# Fitting a nanobody to a P-II nitrogen regulator

How does one protein grip a helix, an exposed strand edge and a charged loop all at once? Backbone groups need hydrogen-bond partners, nonpolar patches need cover, and charges are costly to take out of water. That was the problem posed by this site on a P-II family nitrogen regulator from an Omnitrophica bacterium.

The target sequence: MLHATWRLVLETDLIALILRPEFLEGTIRLLDELDLPPYSISNVEGVGRQRGHTEIYRGGEYDIHTVPKIKVEVLVEDPIRRDEAVQKIANFVRTGRVGDGKIFIFHGQTMARCEGATT

The starting binder, a 125-residue nanobody: EVQLVESGGGVVQPGGSLRLSCAASGFTLSRSSMYWYRQAAGIERELIASITIDGETAYVDSVKGRFTISRDNSENTMYLQMNSLRAEDTGLYYCAKLDSDDPYYIDLGTAYTYWGQGTLVTVSS

In silico complex, binder last:
Amino acid sequence: MLHATWRLVLETDLIALILRPEFLEGTIRLLDELDLPPYSISNVEGVGRQRGHTEIYRGGEYDIHTVPKIKVEVLVEDPIRRDEAVQKIANFVRTGRVGDGKIFIFHGQTMARCEGATT
Amino acid sequence: EVQLVESGGGVVQPGGSLRLSCAASGFTLSRSSMYWYRQAAGIERELIASITIDGETAYVDSVKGRFTISRDNSENTMYLQMNSLRAEDTGLYYCAKLDSDDPYYIDLGTAYTYWGQGTLVTVSS
Repeated sequence: MLHATWRLVLETDLIALILRPEFLEGTIRLLDELDLPPYSISNVEGVGRQRGHTEIYRGGEYDIHTVPKIKVEVLVEDPIRRDEAVQKIANFVRTGRVGDGKIFIFHGQTMARCEGATT
Repeated sequence: EVQLVESGGGVVQPGGSLRLSCAASGFTLSRSSMYWYRQAAGIERELIASITIDGETAYVDSVKGRFTISRDNSENTMYLQMNSLRAEDTGLYYCAKLDSDDPYYIDLGTAYTYWGQGTLVTVSS
């Protein structure tokens, strides 16, 4: 039986890091130092930033629509720790080249599923 | 060009107050996320306070309730009001700006941090 009697709202930011694969281990180390362990890590294909151009110049000017990336997701409740993580990761992964990666910040709320007031 | 100039540091006794200023030029400060860092001798800079583009403020626990970040749009200046100062608050204080196209999306190939020169705060009896 579902009992909907309350909701709990925890404001939580999701930091989504879309990075070159070689930065995975260093990024994990930085996040561990900040006590912000990753929520999830996944392999993804980056799409669309080079639709009219390819990143692989030698033989791929017409072949490649995607580029391998890693996605690292971190949940953070404290805005100051979020801001610290963003700046440290940006400094770590920056090479000054196009395609270094992207950081997205999503402001979210966690809602507790309510199971009735009458057990 | 973007420039940040901190001022207002000095020597103060424990329990005292100081107000730091960060005068900005080359951009509109009130339309940027801005940060205060501090650096004790021999330690990495630590982020202590932030104010977002939307005007939301955040503080590390060690300064919460004692420090207040604010800004004055007419003077393009950010402030850090520091009350109830403690010996552990001693250090160089920097203001900083992250240059990004969007407050919630950062392209790592183009983002970089601008720093001021720092202003020294010494809390001693």

Numbering runs sequentially along each chain and follows no antibody scheme. All structures and binding outcomes here were computed, not measured.

In the starting model, the binder's framework and CDR2 met the target helix around I80, D83 and Q87, while CDR3 ran along the target strand from K102 to I105. Each candidate was made from the running best, initially this starting design.

## 1. L108F

On the matter of L108F, predicted binding was essentially unaffected. The binder's L108 lay against target A90, V93 and D100 through I103, with a backbone hydrogen bond to G101. Phenylalanine kept all of this and also reached target L19 and I89. Other contacts formed too, but binder Y104 lost its hold on target I105, so gains and losses may have cancelled. Leucine stayed.

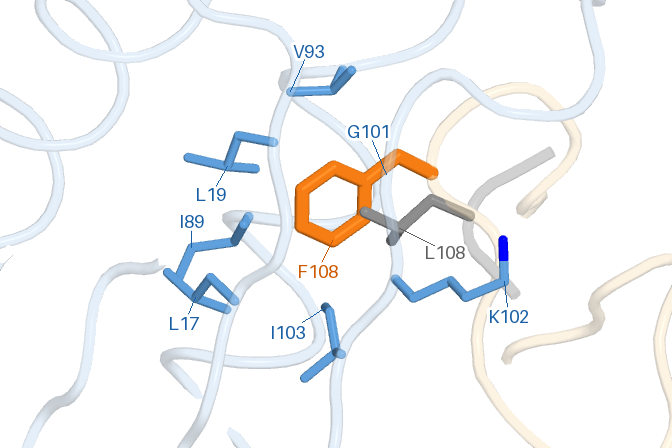
L108F near target L19, I89 and V93, with the old side chain in gray, the new one in orange and target residues in blue. In every panel, a dashed line is a polar contact in that particular model; a bond that most other predictions lack is treated as absent in the text.

## 2. L108H and A111D

L108H with A111D likely made the nanobody a looser binder than the running best, by prediction. Leucine had filled a largely nonpolar pocket, and the backbone of binder A111 had bonded to target R94. The candidate could not be placed reliably. A polar ring may suit that pocket poorly, but neither substitution was tested alone.

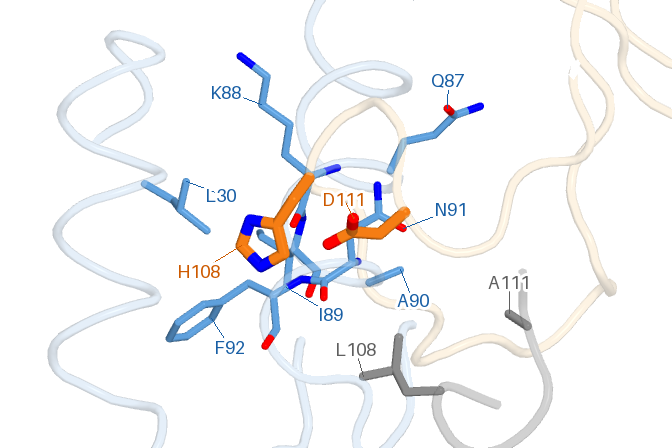
L108H and A111D laid onto the earlier design's pose, near target Q87, A90 and N91.

## 3. S50A and Y104N

What was modeled here was S50A with Y104N, and it appeared to impair binding. Alanine lacked the hydroxyl with which binder S50 had bonded to target D83, and asparagine lacked the ring that had rested on target I105 and H107. Either loss could have mattered, and no trustworthy structure emerged to settle it.

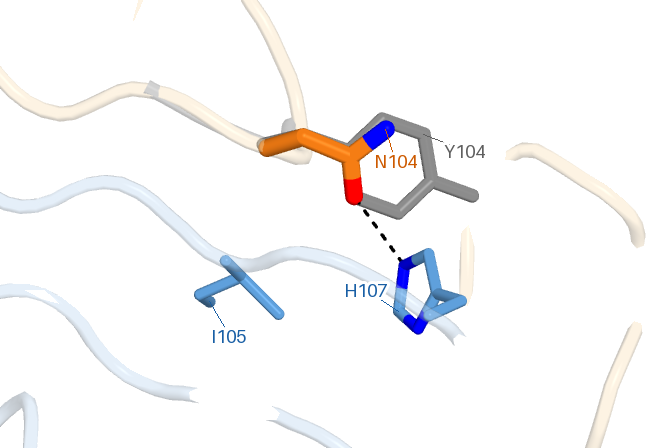
Y104N beside target I105 and H107.

## 4. Y104F and L108Y

With the running best as the baseline, Y104F plus L108Y lowered predicted affinity. The new contacts were uncertain. Since phenylalanine had been tolerated at binder position 108, one suspect was the cost of burying tyrosine's hydroxyl, although the hydroxyl removed at 104 could also have counted.

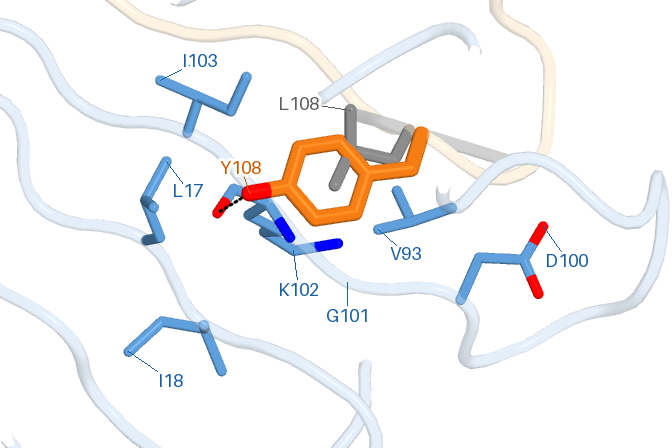
L108Y among target V93, D100 and I103.

## 5. T52E and Y105D

The summary for T52E with Y105D was a predicted setback. Binder T52 had only grazed target R82, whereas binder Y105 had bonded to target K102 and leaned on K102 and F104. Acids near basic residues can look attractive, yet no dependable pose resulted. Losing the aromatic surface may have outweighed any attraction between charges.

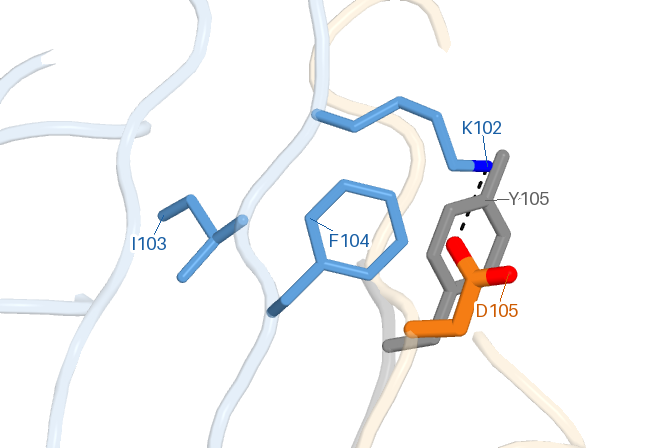
Y105D beside target K102, I103 and F104.

## 6. S50Y and L108H

As for S50Y with L108H, modeled binding suffered, and the binder's placement was unclear. A bulky ring replaced the small serine bonded to target D83, and histidine again replaced the leucine beside target V93. Crowding at the first site and polarity at the second were both plausible causes.

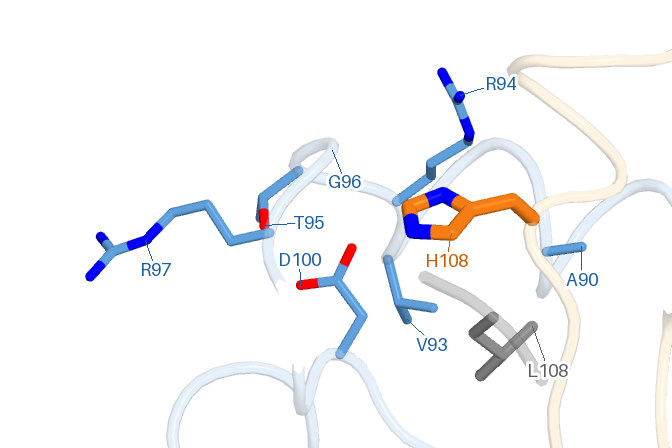
L108H laid onto the earlier design's pose, near target A90, V93 and R94.

## 7. I106L and Y112H

I106L with Y112H was predicted to make the binder neither tighter nor looser. Leucine preserved the backbone bond to target I103 and added packing there, while histidine, like the tyrosine before it, merely brushed target R94. Binder Y104 lost its contacts with target I105, perhaps offsetting the gain. The starting design remained the running best.

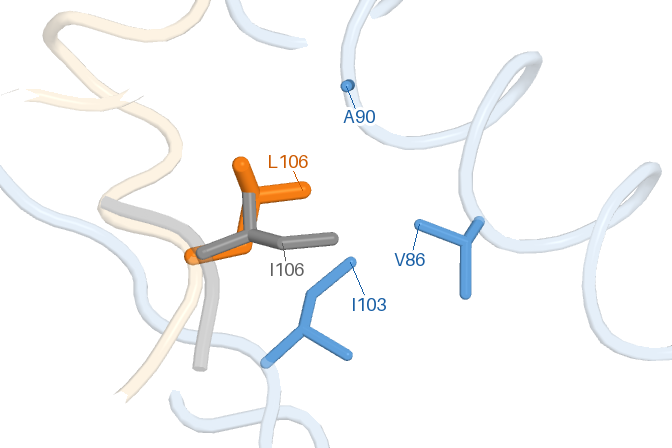
I106L near target V86, A90 and I103.

## 8. I106R and A111W

The pair modeled next was I106R and A111W, and it appeared to weaken binding. Both original residues had bonded through their backbones, to target I103 and R94 respectively. No clear pose was found, so trouble from the added charge or bulk remained a conjecture.

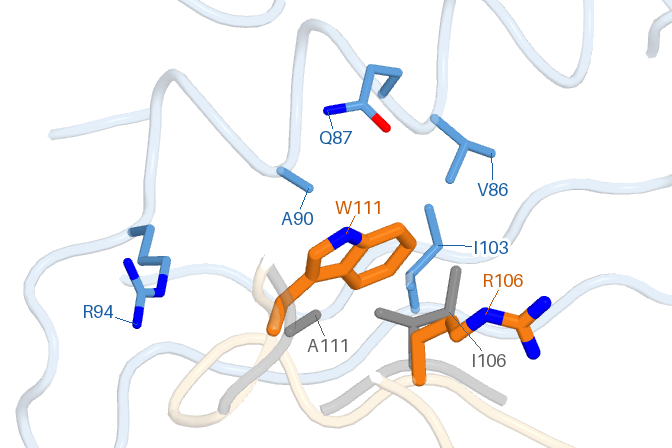
I106R and A111W near target V86, R94 and I103.

## 9. G109E

Against the running best, G109E raised predicted affinity by a large margin. Glycine had only skimmed the target loop from G96 to G101. Glutamate lay along target R97 and V98 and hydrogen-bonded to the backbone of G99, while binder I106 gained packing on target I103.

This substitution came alone, so the credit was its own. Despite the neighboring arginine, no salt bridge was modeled, and the benefit probably came from giving the loop a side chain to rest on and bond with. This candidate became the running best.

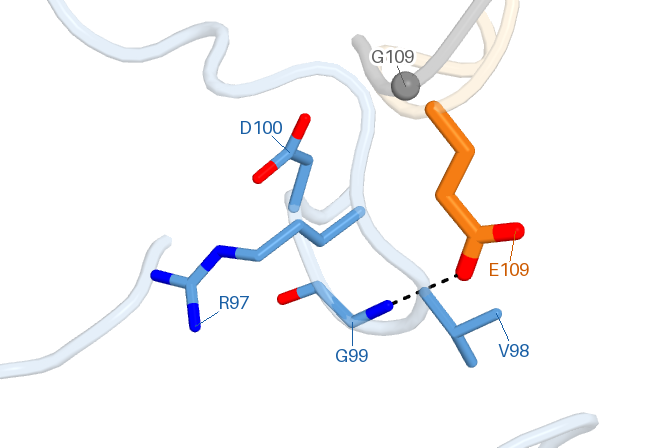
G109E beside target R97, V98, G99 and D100.

## 10. S33W and E109R

In summary, S33W with E109R was a neutral change in the prediction. Tryptophan reached target D83, V86 and I105, where serine had made no lasting contact. Arginine gave up the bond to target G99 but lay against G96, R97 and V98, and its backbone bonded to R94. Tolerance of the reversed charge suggested that packing mattered more than charge, though tryptophan might have masked a loss. The binder kept S33 and E109.

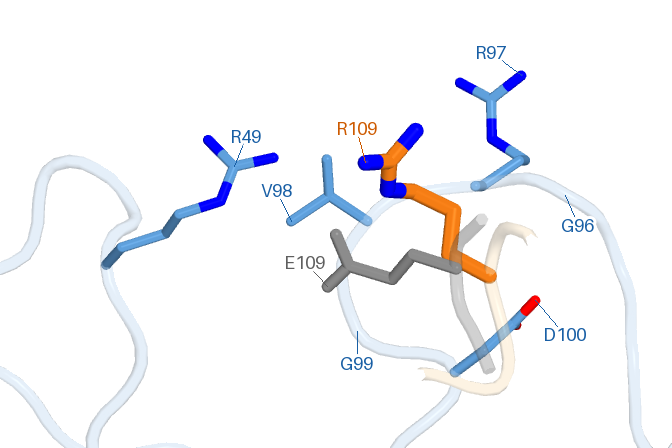
E109R near target G96, R97 and V98.

## 11. Y104L and L108Y

On the matter of Y104L with L108Y, predicted binding suffered badly. Binder Y104 had paired with target I105, and binder L108 had occupied the pocket by target V93. The candidate had no reliable pose, possibly because both ends of the strand pairing were disturbed together.

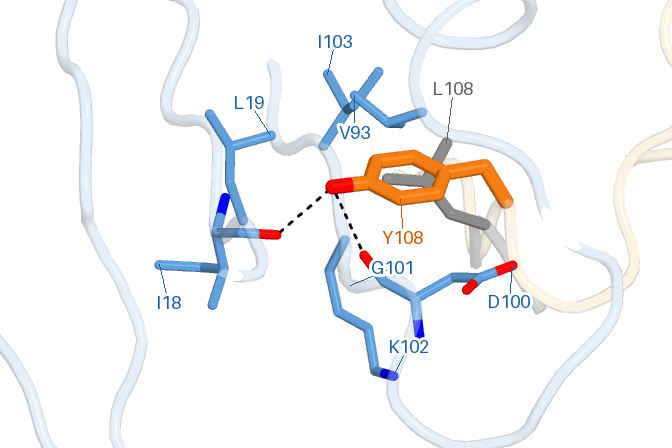
L108Y among target L19, V93 and I103.

## 12. L29V and D102S

L29V with D102S likely made a tighter binder, according to the model. Neither binder position touched the target steadily, before or after. Elsewhere, binder S50 gained packing on target D83 as binder Y35 lost it, and some contact with target I105 and K102 disappeared. These shifts did not explain the gain. Both substitutions were carried forward.

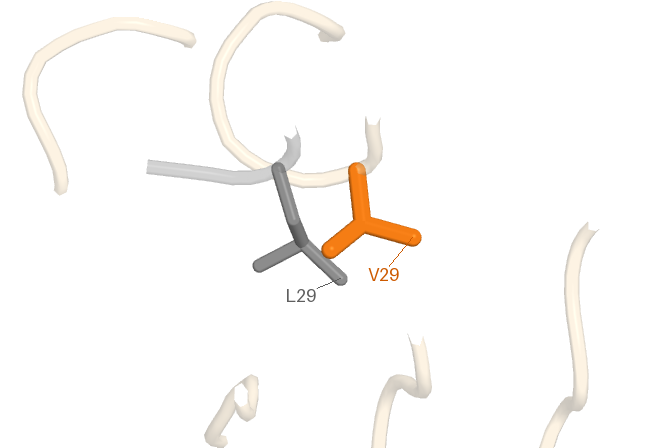
L29V, with no target residue close enough to be drawn.

## 13. L108N

What was modeled in this case was L108N, and it appeared to impair binding. Asparagine kept the backbone bond to target G101 and added hydrogen bonds to R94 and the backbones of A90 and D100. However, it lost leucine's packing on target V93, K102 and I103. An amide already bonds well with water, so its new bonds probably could not repay the lost nonpolar burial.

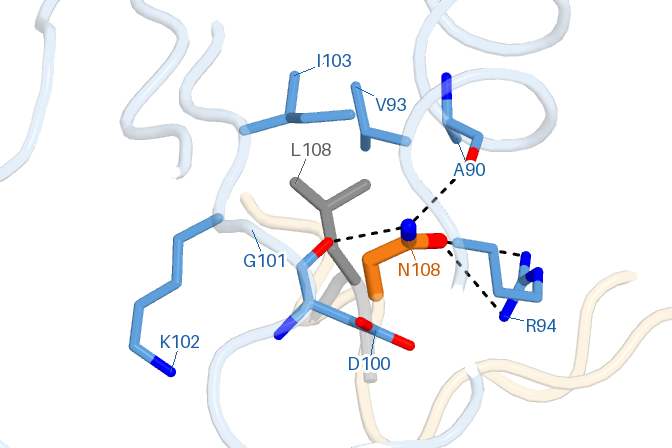
L108N among target A90, V93, R94 and D100.

## 14. I106F and L108S

Relative to the running best, I106F with L108S lowered computed affinity. Phenylalanine retained contact with target V86 and the backbone bond to I103, but no longer packed against I103. Serine made new hydrogen bonds while letting go of target V93, K102 and I103. This echoed the asparagine result, although here the blame could not be divided.

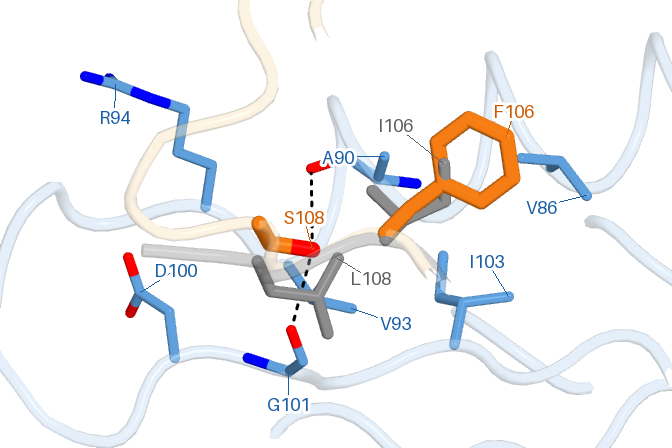
I106F and L108S near target V86, A90, V93 and I103.

## 15. A58L and Y104V

The summary for A58L with Y104V was a large predicted setback. Binder A58 had sat against target P79 and I80, and binder Y104 had shared a backbone bond with target I105. Leucine may have crowded the helix, or valine may have unsettled the pairing, but no credible pose was available to distinguish them.

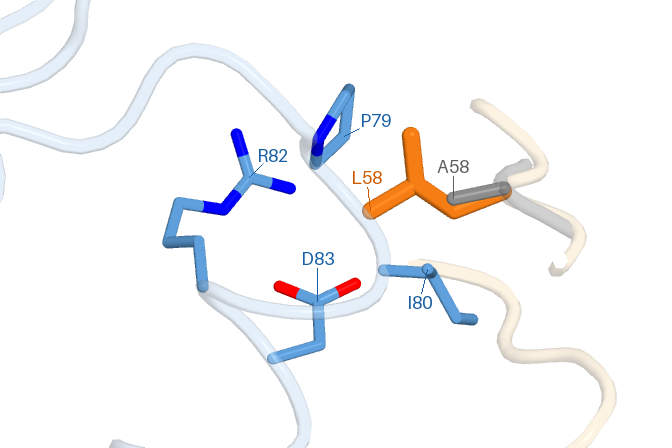
A58L laid onto the earlier design's pose, near target P79, I80, R82 and D83.

## 16. S33R and D99N

As for S33R with D99N, predicted binding improved. Arginine just brushed target I105, where serine had had no steady partner, and binder position 99 made no stable contact in either form. The pair made the binder more positive, but the contacts offered no clear explanation. Both substitutions were kept.

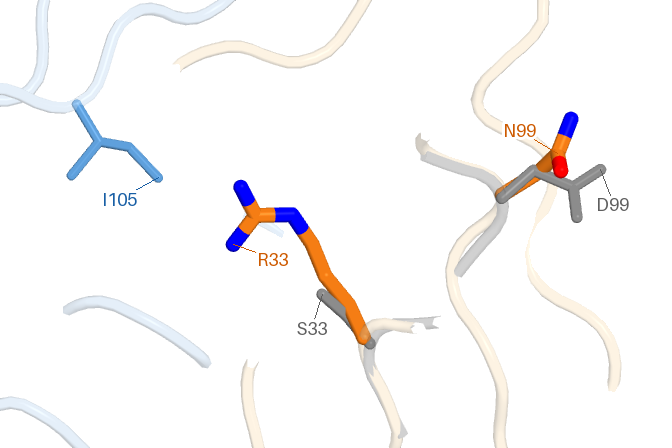
S33R and D99N, shown with target I105.

## The resulting design and what the target wants

The overall best was candidate 16, carrying L29V, S33R, D99N, D102S and G109E. It was predicted to bind far better than the start, with a confidently modeled interface.

Its sequence: EVQLVESGGGVVQPGGSLRLSCAASGFTVSRSRMYWYRQAAGIERELIASITIDGETAYVDSVKGRFTISRDNSENTMYLQMNSLRAEDTGLYYCAKLNSDSPYYIDLETAYTYWGQGTLVTVSS

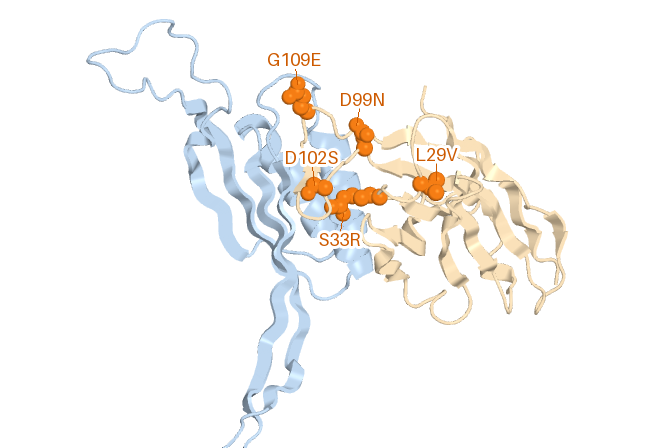
The whole final complex, with the target in pale blue, the binder in pale orange and side chains that differ from the start as orange spheres.

The predictions favored a CDR3 that paired with the target's backbone, joining binder Y104, I106 and L108 to target I105, I103 and G101. Alongside, binder Y105 covered target F104, and binder D107 formed a salt bridge with target K102. Binder position 108 did best with a nonpolar side chain, leucine or phenylalanine. Position 109 favored one long enough to lie along target R97 and V98, with glutamate the best supported.

On the helix, the favored design kept small residues at binder S50 and A58, facing target D83 and P79. Binder L47 and V60 covered target I80, binder Y37 and T113 bonded to target Q87, and binder E56 paired with target R82.

The predictions argued most directly against trading the packing at binder position 108 for hydrogen bonds. On the weaker evidence of paired substitutions, they also favored keeping the aromatic rings at 104 and 105, and avoiding bulk at 50 and 58, charge at 106, and either at 111.